# Refining a minibinder against CutA

The starting design is a 91-residue helical minibinder directed at the divalent-cation tolerance protein CutA from Thermosporothrix.

Target sequence: MSEYIVVVTTVDSEDVAKAIARKLVEQHLAACVHLFPIQSVYRWEGKQEEDNEWRLEAKTRRELYPRVEKAIVESHPYSCAQVTVLPIVAGKKEYLDWIEAETR

Starting binder sequence: GFTIELAVEYVARHGGPRHYRGLSPAENRRIRRQLARQIREGRRYLRELKAIIARNPHKSERARRARAAARAMVRLIVSLESAYYELLPRQ

Predicted starting complex, target first:
Amino acid sequence: MSEYIVVVTTVDSEDVAKAIARKLVEQHLAACVHLFPIQSVYRWEGKQEEDNEWRLEAKTRRELYPRVEKAIVESHPYSCAQVTVLPIVAGKKEYLDWIEAETR
Amino acid sequence: GFTIELAVEYVARHGGPRHYRGLSPAENRRIRRQLARQIREGRRYLRELKAIIARNPHKSERARRARAAARAMVRLIVSLESAYYELLPRQ
Repeated sequence: MSEYIVVVTTVDSEDVAKAIARKLVEQHLAACVHLFPIQSVYRWEGKQEEDNEWRLEAKTRRELYPRVEKAIVESHPYSCAQVTVLPIVAGKKEYLDWIEAETR
Repeated sequence: GFTIELAVEYVARHGGPRHYRGLSPAENRRIRRQLARQIREGRRYLRELKAIIARNPHKSERARRARAAARAMVRLIVSLESAYYELLPRQ
């Protein structure tokens, strides 16, 4: 079972992505947040949609997930926000130690 | 009640730069209470905007305006939270 995780969310603009990412790092809820533009294809209200979005990947400790989820949702612009977790199944020790040291 | 215009107006009123320097402990507490109130108000507006988004067709003008206001509100809320966090004692 992984002690370290990537928390994933998506938003509809770069400025919002940066705001959420900065909040998570400032509050020591994530050691690092990667942001990048994506194209999404999905179904909504019975129709297939295509949008440009921004994906956030927050590197943190598994035990912090409930607090990370709450922080994301409180400041998320979507009515149905994606917040999902990917396990970090292995990593260089110094990198994982850094995640531990930068989160609380 | 609530309108999208009220949320836009709230963002405009509270969205300017903030500079807190040399605060006494009493001033620090007073400002933190003000920021906390503003954050709660902003979160309430954001919930209302999300409700509008959820109950209107995705491509409707009303939903589009609500999403734009929600993005601005998120930026405001996070800026207020950052100011609040800066004023907390840190360990």

All structures and binding effects described here are inferred by computation, not observed in experiments.

The binder meets CutA with its second and third helices and the loop between them. On helix 2, Arg43 forms a salt bridge with target Glu74, and Lys50 hydrogen-bonds to the backbone of target Val73 and His76. In the loop, His58 rests against target Trp44. Helix 3 lays Val74 on target Ser75 and Pro77, and Val78 on target Ala19 and Lys23. Flanking these valines, binder Arg71 pairs with target Asp12, and binder Glu81 with target Lys23.

## 1. R71I/V74F

R71I/V74F is flagged as probably far looser than the starting design. On helix 3, isoleucine cannot keep the salt bridge from Arg71 to target Asp12, and phenylalanine may be too large for the space Val74 fills beside target Ser75 and Pro77. No reliable pose emerges to test either explanation.

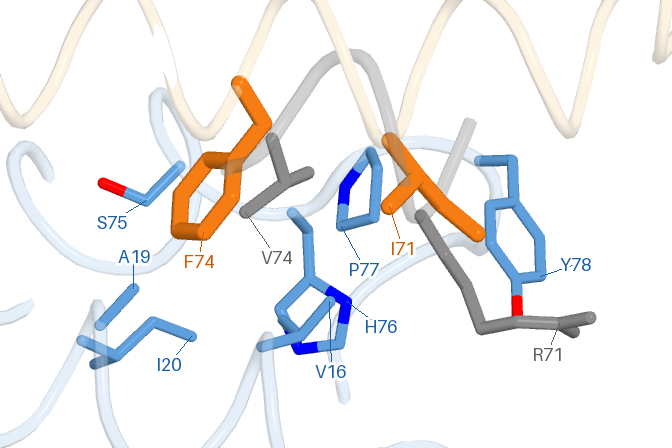
V74F and R71I near target Val16, Ser75 and Pro77, with old side chains gray, new ones orange and target residues blue. Only one of the repeated predictions is pictured each time, with dashes for its possible hydrogen bonds; a bond that most other predictions lack is treated as absent in the text.

## 2. H14N/Y45I/K59R/E86Q

Modelling H14N/Y45I/K59R/E86Q suggests better binding to the target. In the binder's loop, Lys59 only grazes target Glu49, whereas arginine, with its broad, charged guanidinium group, forms salt bridges with target Glu49 and Asp51 and a hydrogen bond to the Glu50 backbone. Neighbouring binder His58 gains contacts with target Tyr42 and Glu49.

On helix 3, E86Q turns a like-charge encounter with target Glu26 into a hydrogen bond. Binder positions 14 and 45 make no lasting contact, so the gain plausibly comes from K59R, E86Q or both. All four replacements are carried forward.

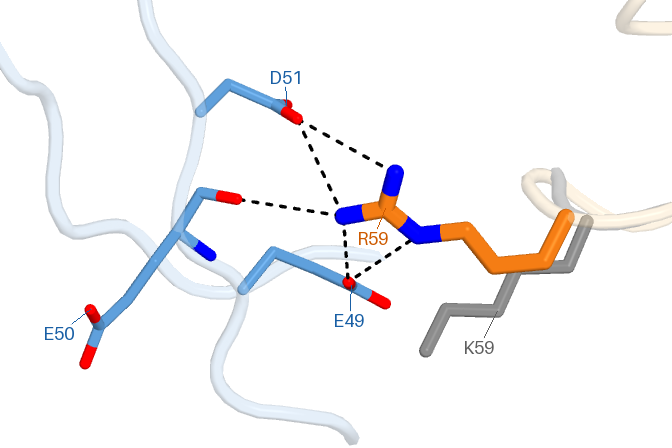
K59R beside target Glu49, Glu50 and Asp51.

## 3. R43P/A70L/V74T/S82K

Introducing R43P/A70L/V74T/S82K is predicted to lower binding sharply. Proline removes the salt bridge to target Glu74 and probably distorts helix 2. Binder Ala70 and Val74 both lie against target Pro77, where leucine adds bulk and threonine adds polarity, while S82K replaces a hydrogen-bond partner of target Glu26. The candidate cannot be placed with confidence, so the cause remains open.

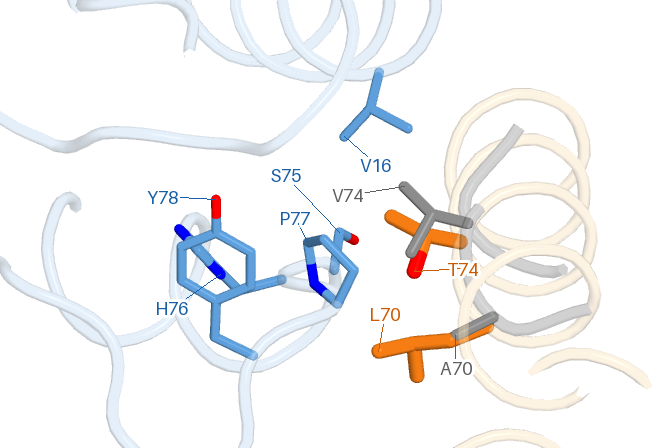
V74T and A70L, overlaid on the earlier design's pose, near target Ser75, His76 and Pro77.

## 4. A54H/S82Y

In the A54H/S82Y variant, predicted recognition of the target is much poorer. Binder Ala54 just reaches target Ser79, and binder Ser82 hydrogen-bonds to target Glu26. Both small side chains become rings, which may crowd the interface, although there is no dependable pose to show it.

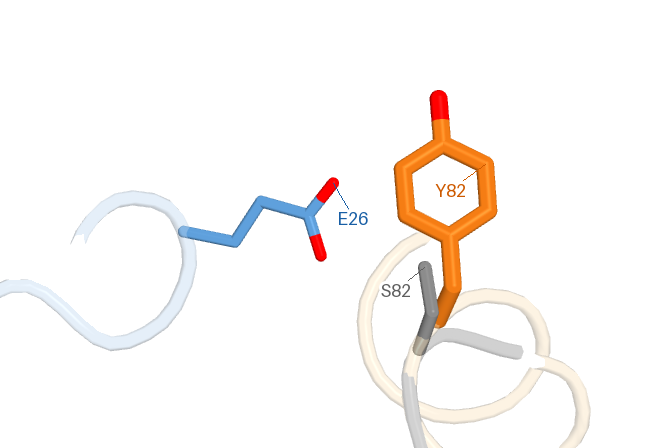
S82Y beside target Glu26.

## 5. L6D/P25D/Q38E

L6D/P25D/Q38E is predicted to bind more tightly than the running best. None of these positions, on helices 1 and 2, touches the target steadily before or after replacement, and binder Arg59 even loses its hydrogen bond to the backbone of target Glu50. The contacts do not explain the gain. The candidate becomes the running best.

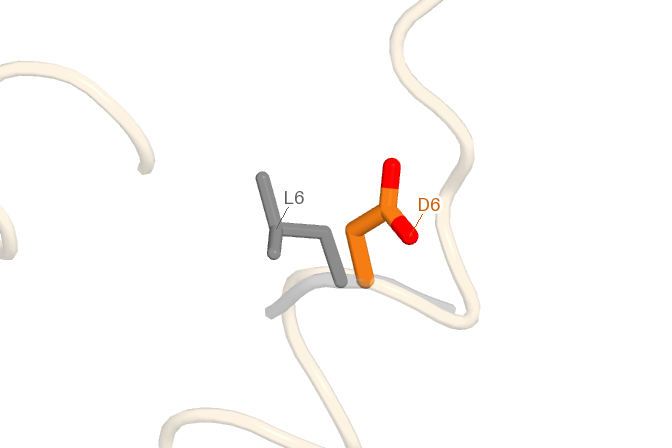
L6D, with no target residue near enough to draw.

## 6. R59F/R71F

Modelling R59F/R71F suggests far poorer binding. Binder Phe59 merely brushes target Glu49, while binder Phe71 settles against target Ser13, Val16 and Pro77. The salt bridges to target Glu49, Asp51 and Asp12 disappear, as does the hydrogen bond from binder His58 to target Tyr42. Aromatic packing seems a poor exchange for charge pairing on these acidic patches.

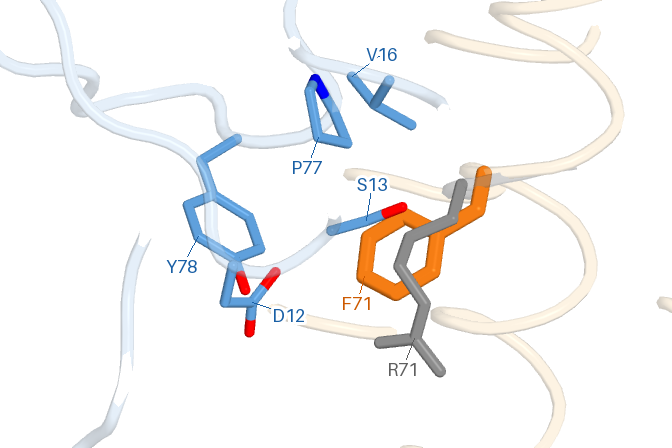
R71F among target Asp12, Ser13, Val16 and Pro77.

## 7. E9R/I53Q

Introducing E9R/I53Q is expected to raise binding. On helix 2, Ile53 hardly meets target Pro77, but the glutamine amide hydrogen-bonds to the backbone of target Pro77 and Ser79, which a hydrocarbon side chain cannot do. Binder Arg59 regains its bond to target Glu50, while binder Lys50 slips off target Pro77.

The new hydrogen bonds may help, although their effect is not separated from that of E9R, which makes no steady contact. Both replacements are kept.

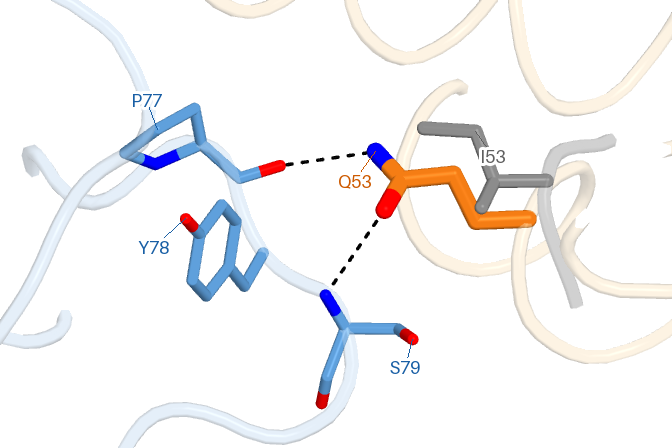
I53Q beside target Pro77, Tyr78 and Ser79.

## 8. Q53A/Q86E

In the Q53A/Q86E variant, computed recognition is far poorer. Binder Ala53 loses the backbone hydrogen bonds to target Pro77 and Ser79, and binder Glu86 again sets a negative charge beside target Glu26 in place of a hydrogen bond. Either change could contribute, and the return of binder Lys50 to target Pro77 does not compensate.

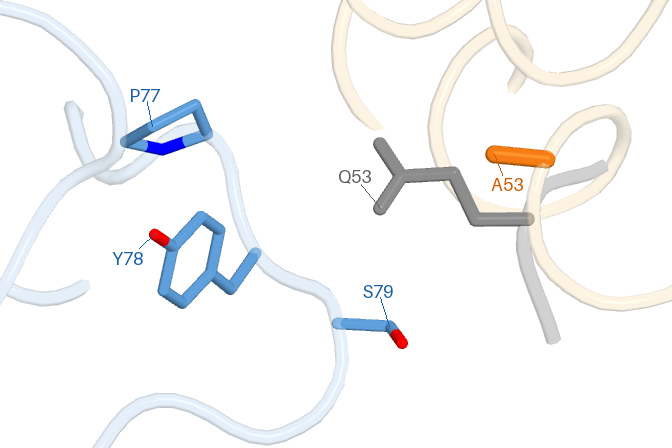
Q53A near target Pro77, Tyr78 and Ser79.

## 9. R43A/K50L

The prediction flags R43A/K50L as much looser than the running best. Binder Ala43 gives up the salt bridge and packing with target Glu74. Binder Leu50 still lies against target Tyr78 and Ser79, but has no amino group to bond to the backbone of target Val73 and His76. This suggests that helix 2 relies on the charged tip of at least one of the original residues.

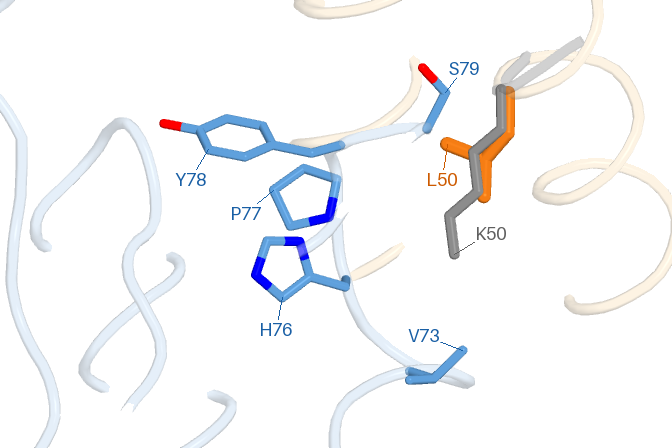
K50L among target Val73, His76, Tyr78 and Ser79.

## 10. R43E/R59E

Modelling R43E/R59E points to much poorer binding. Both replacements reverse a charge, so binder Glu43 faces target Glu74 and binder Glu59 faces target Glu49. Binder His58 also loses its hydrogen bond to target Tyr42. Repulsion in place of salt bridges is the likely cause.

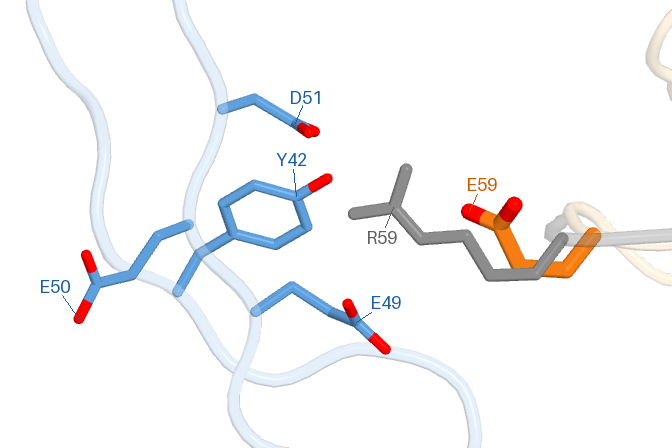
R59E near target Tyr42, Glu49 and Asp51.

## 11. R59M/E81K/S82R

Introducing R59M/E81K/S82R is expected to lower binding greatly. Methionine offers no charge to target Glu49 and Asp51. On helix 3, Lys81 would confront target Lys23 with a like charge, and Arg82 is much longer than the serine that bonds to target Glu26. With no trustworthy pose, these are inferences from the old contacts.

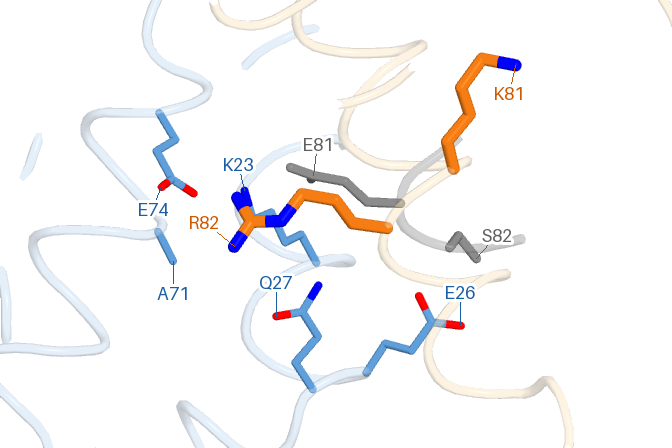
S82R and E81K, overlaid on the earlier design's pose, near target Lys23, Glu26 and Glu74.

## 12. A70I/R71M/V74L/I77V

In the A70I/R71M/V74L/I77V variant, predicted recognition falls steeply. These replacements reshape the face of helix 3 that runs along target Glu74 to Pro77, enlarging binder positions 70 and 74 and trimming position 77. Methionine also removes the charge paired with target Asp12. Crowding and lost attraction are both plausible, but the candidate's placement is uncertain.

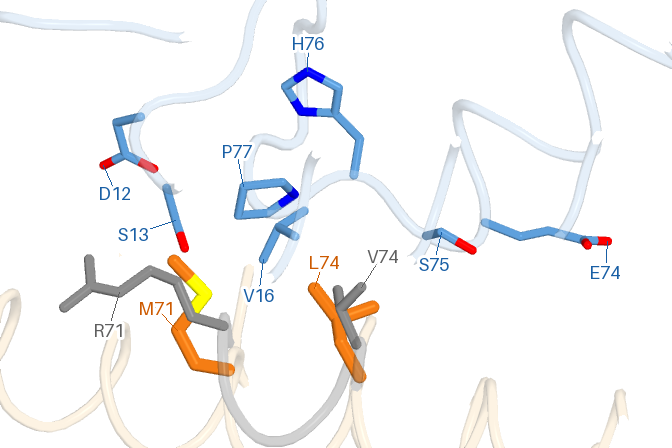
V74L and R71M near target Asp12, Val16, Ser75 and Pro77.

## 13. R43I/K50E/E81P

R43I/K50E/E81P is predicted to be far looser than the running best. The binder loses its salt-bridge partners for target Glu74 and Lys23, and Glu50 on the binder cannot donate hydrogen bonds to the target backbone as lysine does. Proline may also bend helix 3. No convincing complex is available to distinguish these effects.

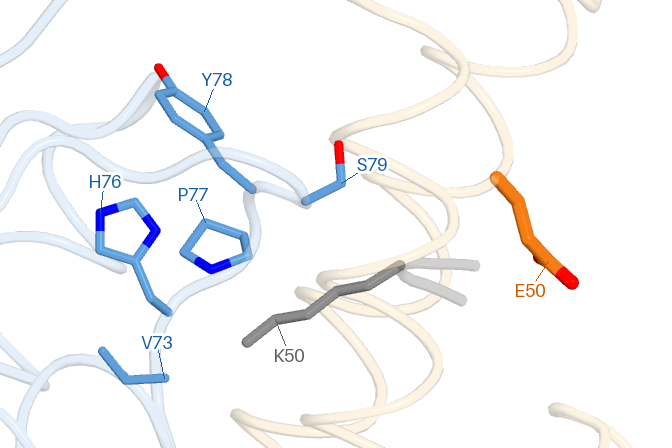
K50E, overlaid on the earlier design's pose, near target Val73, His76 and Tyr78.

## 14. Q53E/V78I

Modelling Q53E/V78I suggests better binding. On helix 3, Ile78 keeps valine's contacts with target Ala19 and Lys23, and its extra carbon extends the packing to target Ile20 and Ser75. Binder Arg67 gains a salt bridge with target Asp12 and contact with target Tyr78.

There are losses too. Binder Glu53 gives up glutamine's backbone hydrogen bonds and only skims target Pro77, so those bonds appear dispensable here. Binder His58 loses its hydrogen bonds to target Tyr42 and Glu45. Fuller packing and the new salt bridge may outweigh these costs, but neither replacement is tested alone. Both are carried forward.

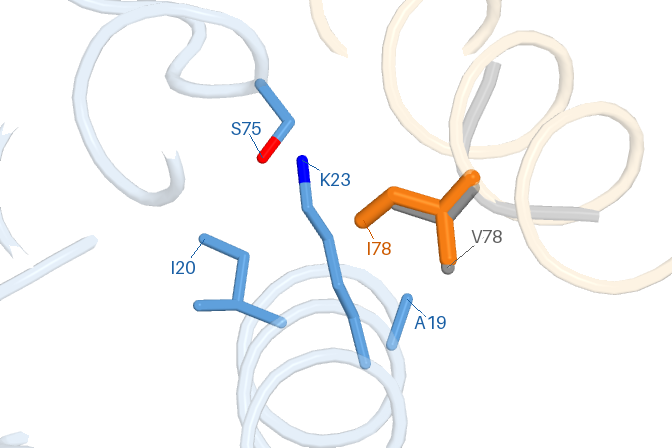
V78I among target Ala19, Ile20, Lys23 and Ser75.

## 15. R43Y/H58T

Introducing R43Y/H58T is predicted to lower binding substantially. Binder Tyr43 hydrogen-bonds to target Lys23 and still touches target Glu74, but without a salt bridge. Binder Thr58 hydrogen-bonds to target Trp44 and Glu45, yet loses histidine's contact with target Glu49. The new bonds apparently do not repay the loss of the charge, the ring or both.

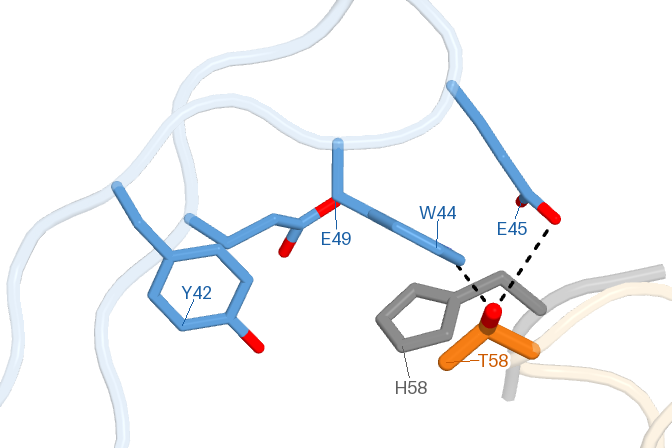
H58T near target Trp44, Glu45 and Glu49.

## 16. L46E/K50D

In the L46E/K50D variant, modelled recognition is far poorer. Binder Leu46 lightly touches target Glu74 to Pro77, and binder Lys50 bonds to the backbone where a target helix ends. Exposed carbonyl oxygens at such an end suit a positive charge, so acidic side chains are probably repelled, though no reliable pose confirms this.

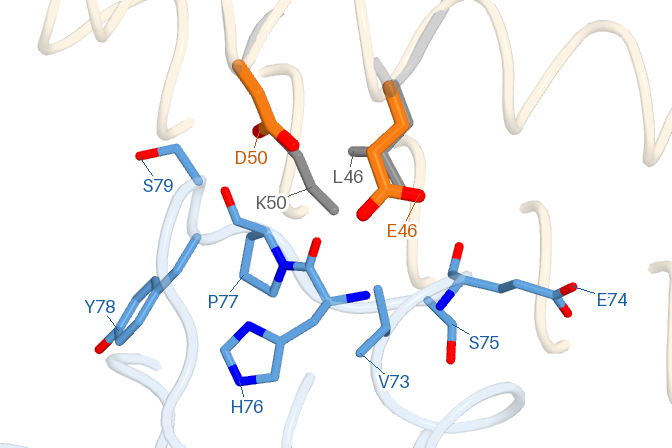
K50D and L46E, overlaid on the earlier design's pose, along target Val73 to Ser79.

## 17. R59P/R71V

The prediction marks R59P/R71V as much looser than the running best. Binder Pro59 loses hold of target Glu49, Glu50 and Asp51. Binder Val71 retains packing against target Val16 and Pro77 but cannot pair with target Asp12. As with the phenylalanines in candidate 6, nonpolar residues seem unable to stand in for this pair of arginines.

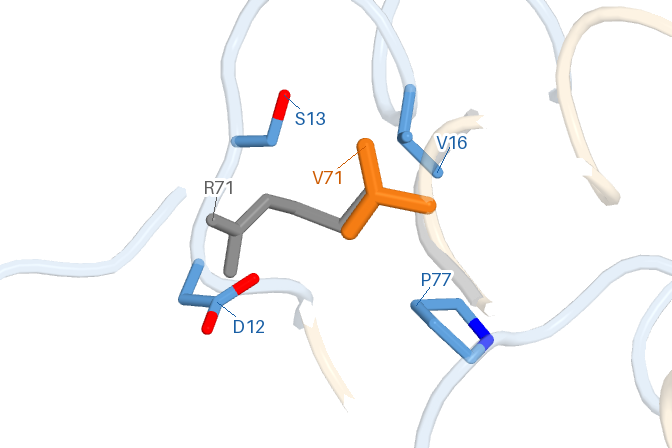
R71V near target Asp12, Val16 and Pro77.

## 18. L46Y/R59M/I78V

Modelling L46Y/R59M/I78V suggests far poorer binding. Tyrosine adds bulk near target Ser75, methionine removes the charge facing target Glu49 and Asp51, and valine probably withdraws from target Ile20. The pose is unresolved. Because earlier designs dock with Val78, that reversal alone is unlikely to explain the result.

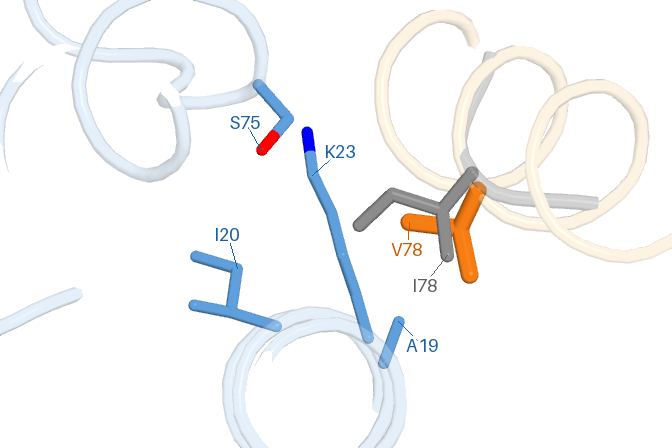
I78V, overlaid on the earlier design's pose, near target Ala19, Ile20, Lys23 and Ser75.

## The final design and what CutA wants

Candidate 14 is the best overall, with a confidently modelled interface and far better predicted binding than the start. It carries L6D/E9R/H14N/P25D/Q38E/Y45I/I53E/K59R/V78I/E86Q.

Final binder sequence: GFTIEDAVRYVARNGGPRHYRGLSDAENRRIRRQLAREIREGRRILRELKAIEARNPHRSERARRARAAARAMVRLIISLESAYYQLLPRQ

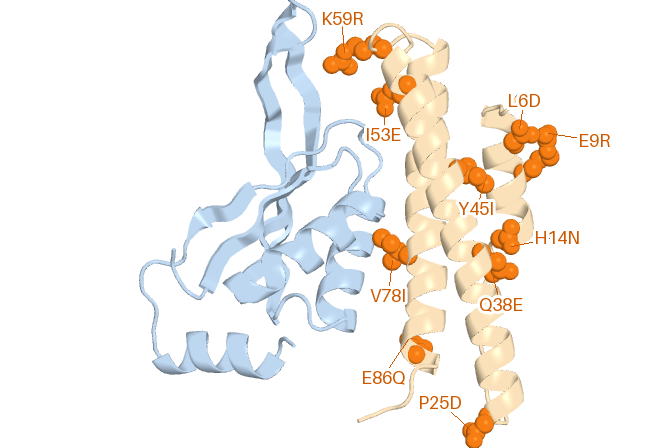
The final complex, with the target pale blue, the binder pale orange and side chains that differ from the start as orange spheres.

The predictions favor a compact nonpolar centre on binder helix 3: small Ala70 and Val74 against target Pro77, and Ile78 against target Ala19, Ile20 and Lys23. Around it they favor positive charges, with binder Arg43 at target Glu74, Arg59 at target Glu49 and Asp51, Arg67 and Arg71 at target Asp12, Arg75 at target Asp15, and Lys50 at the backbone of target Val73 and His76. Binder His58 covers target Trp44, and binder Glu81 answers target Lys23. Near target Glu26, neutral hydrogen-bonding side chains are preferred, as in binder Ser82, Tyr85 and Gln86.

The predictions disfavor removing or reversing the binder's charges at 43, 50, 59 and 71, adding bulk at 70, 74 or 82, placing an acid at 86, and putting proline in the contact helices. Since every candidate combines replacements, these preferences are firmer as a pattern than at any single position.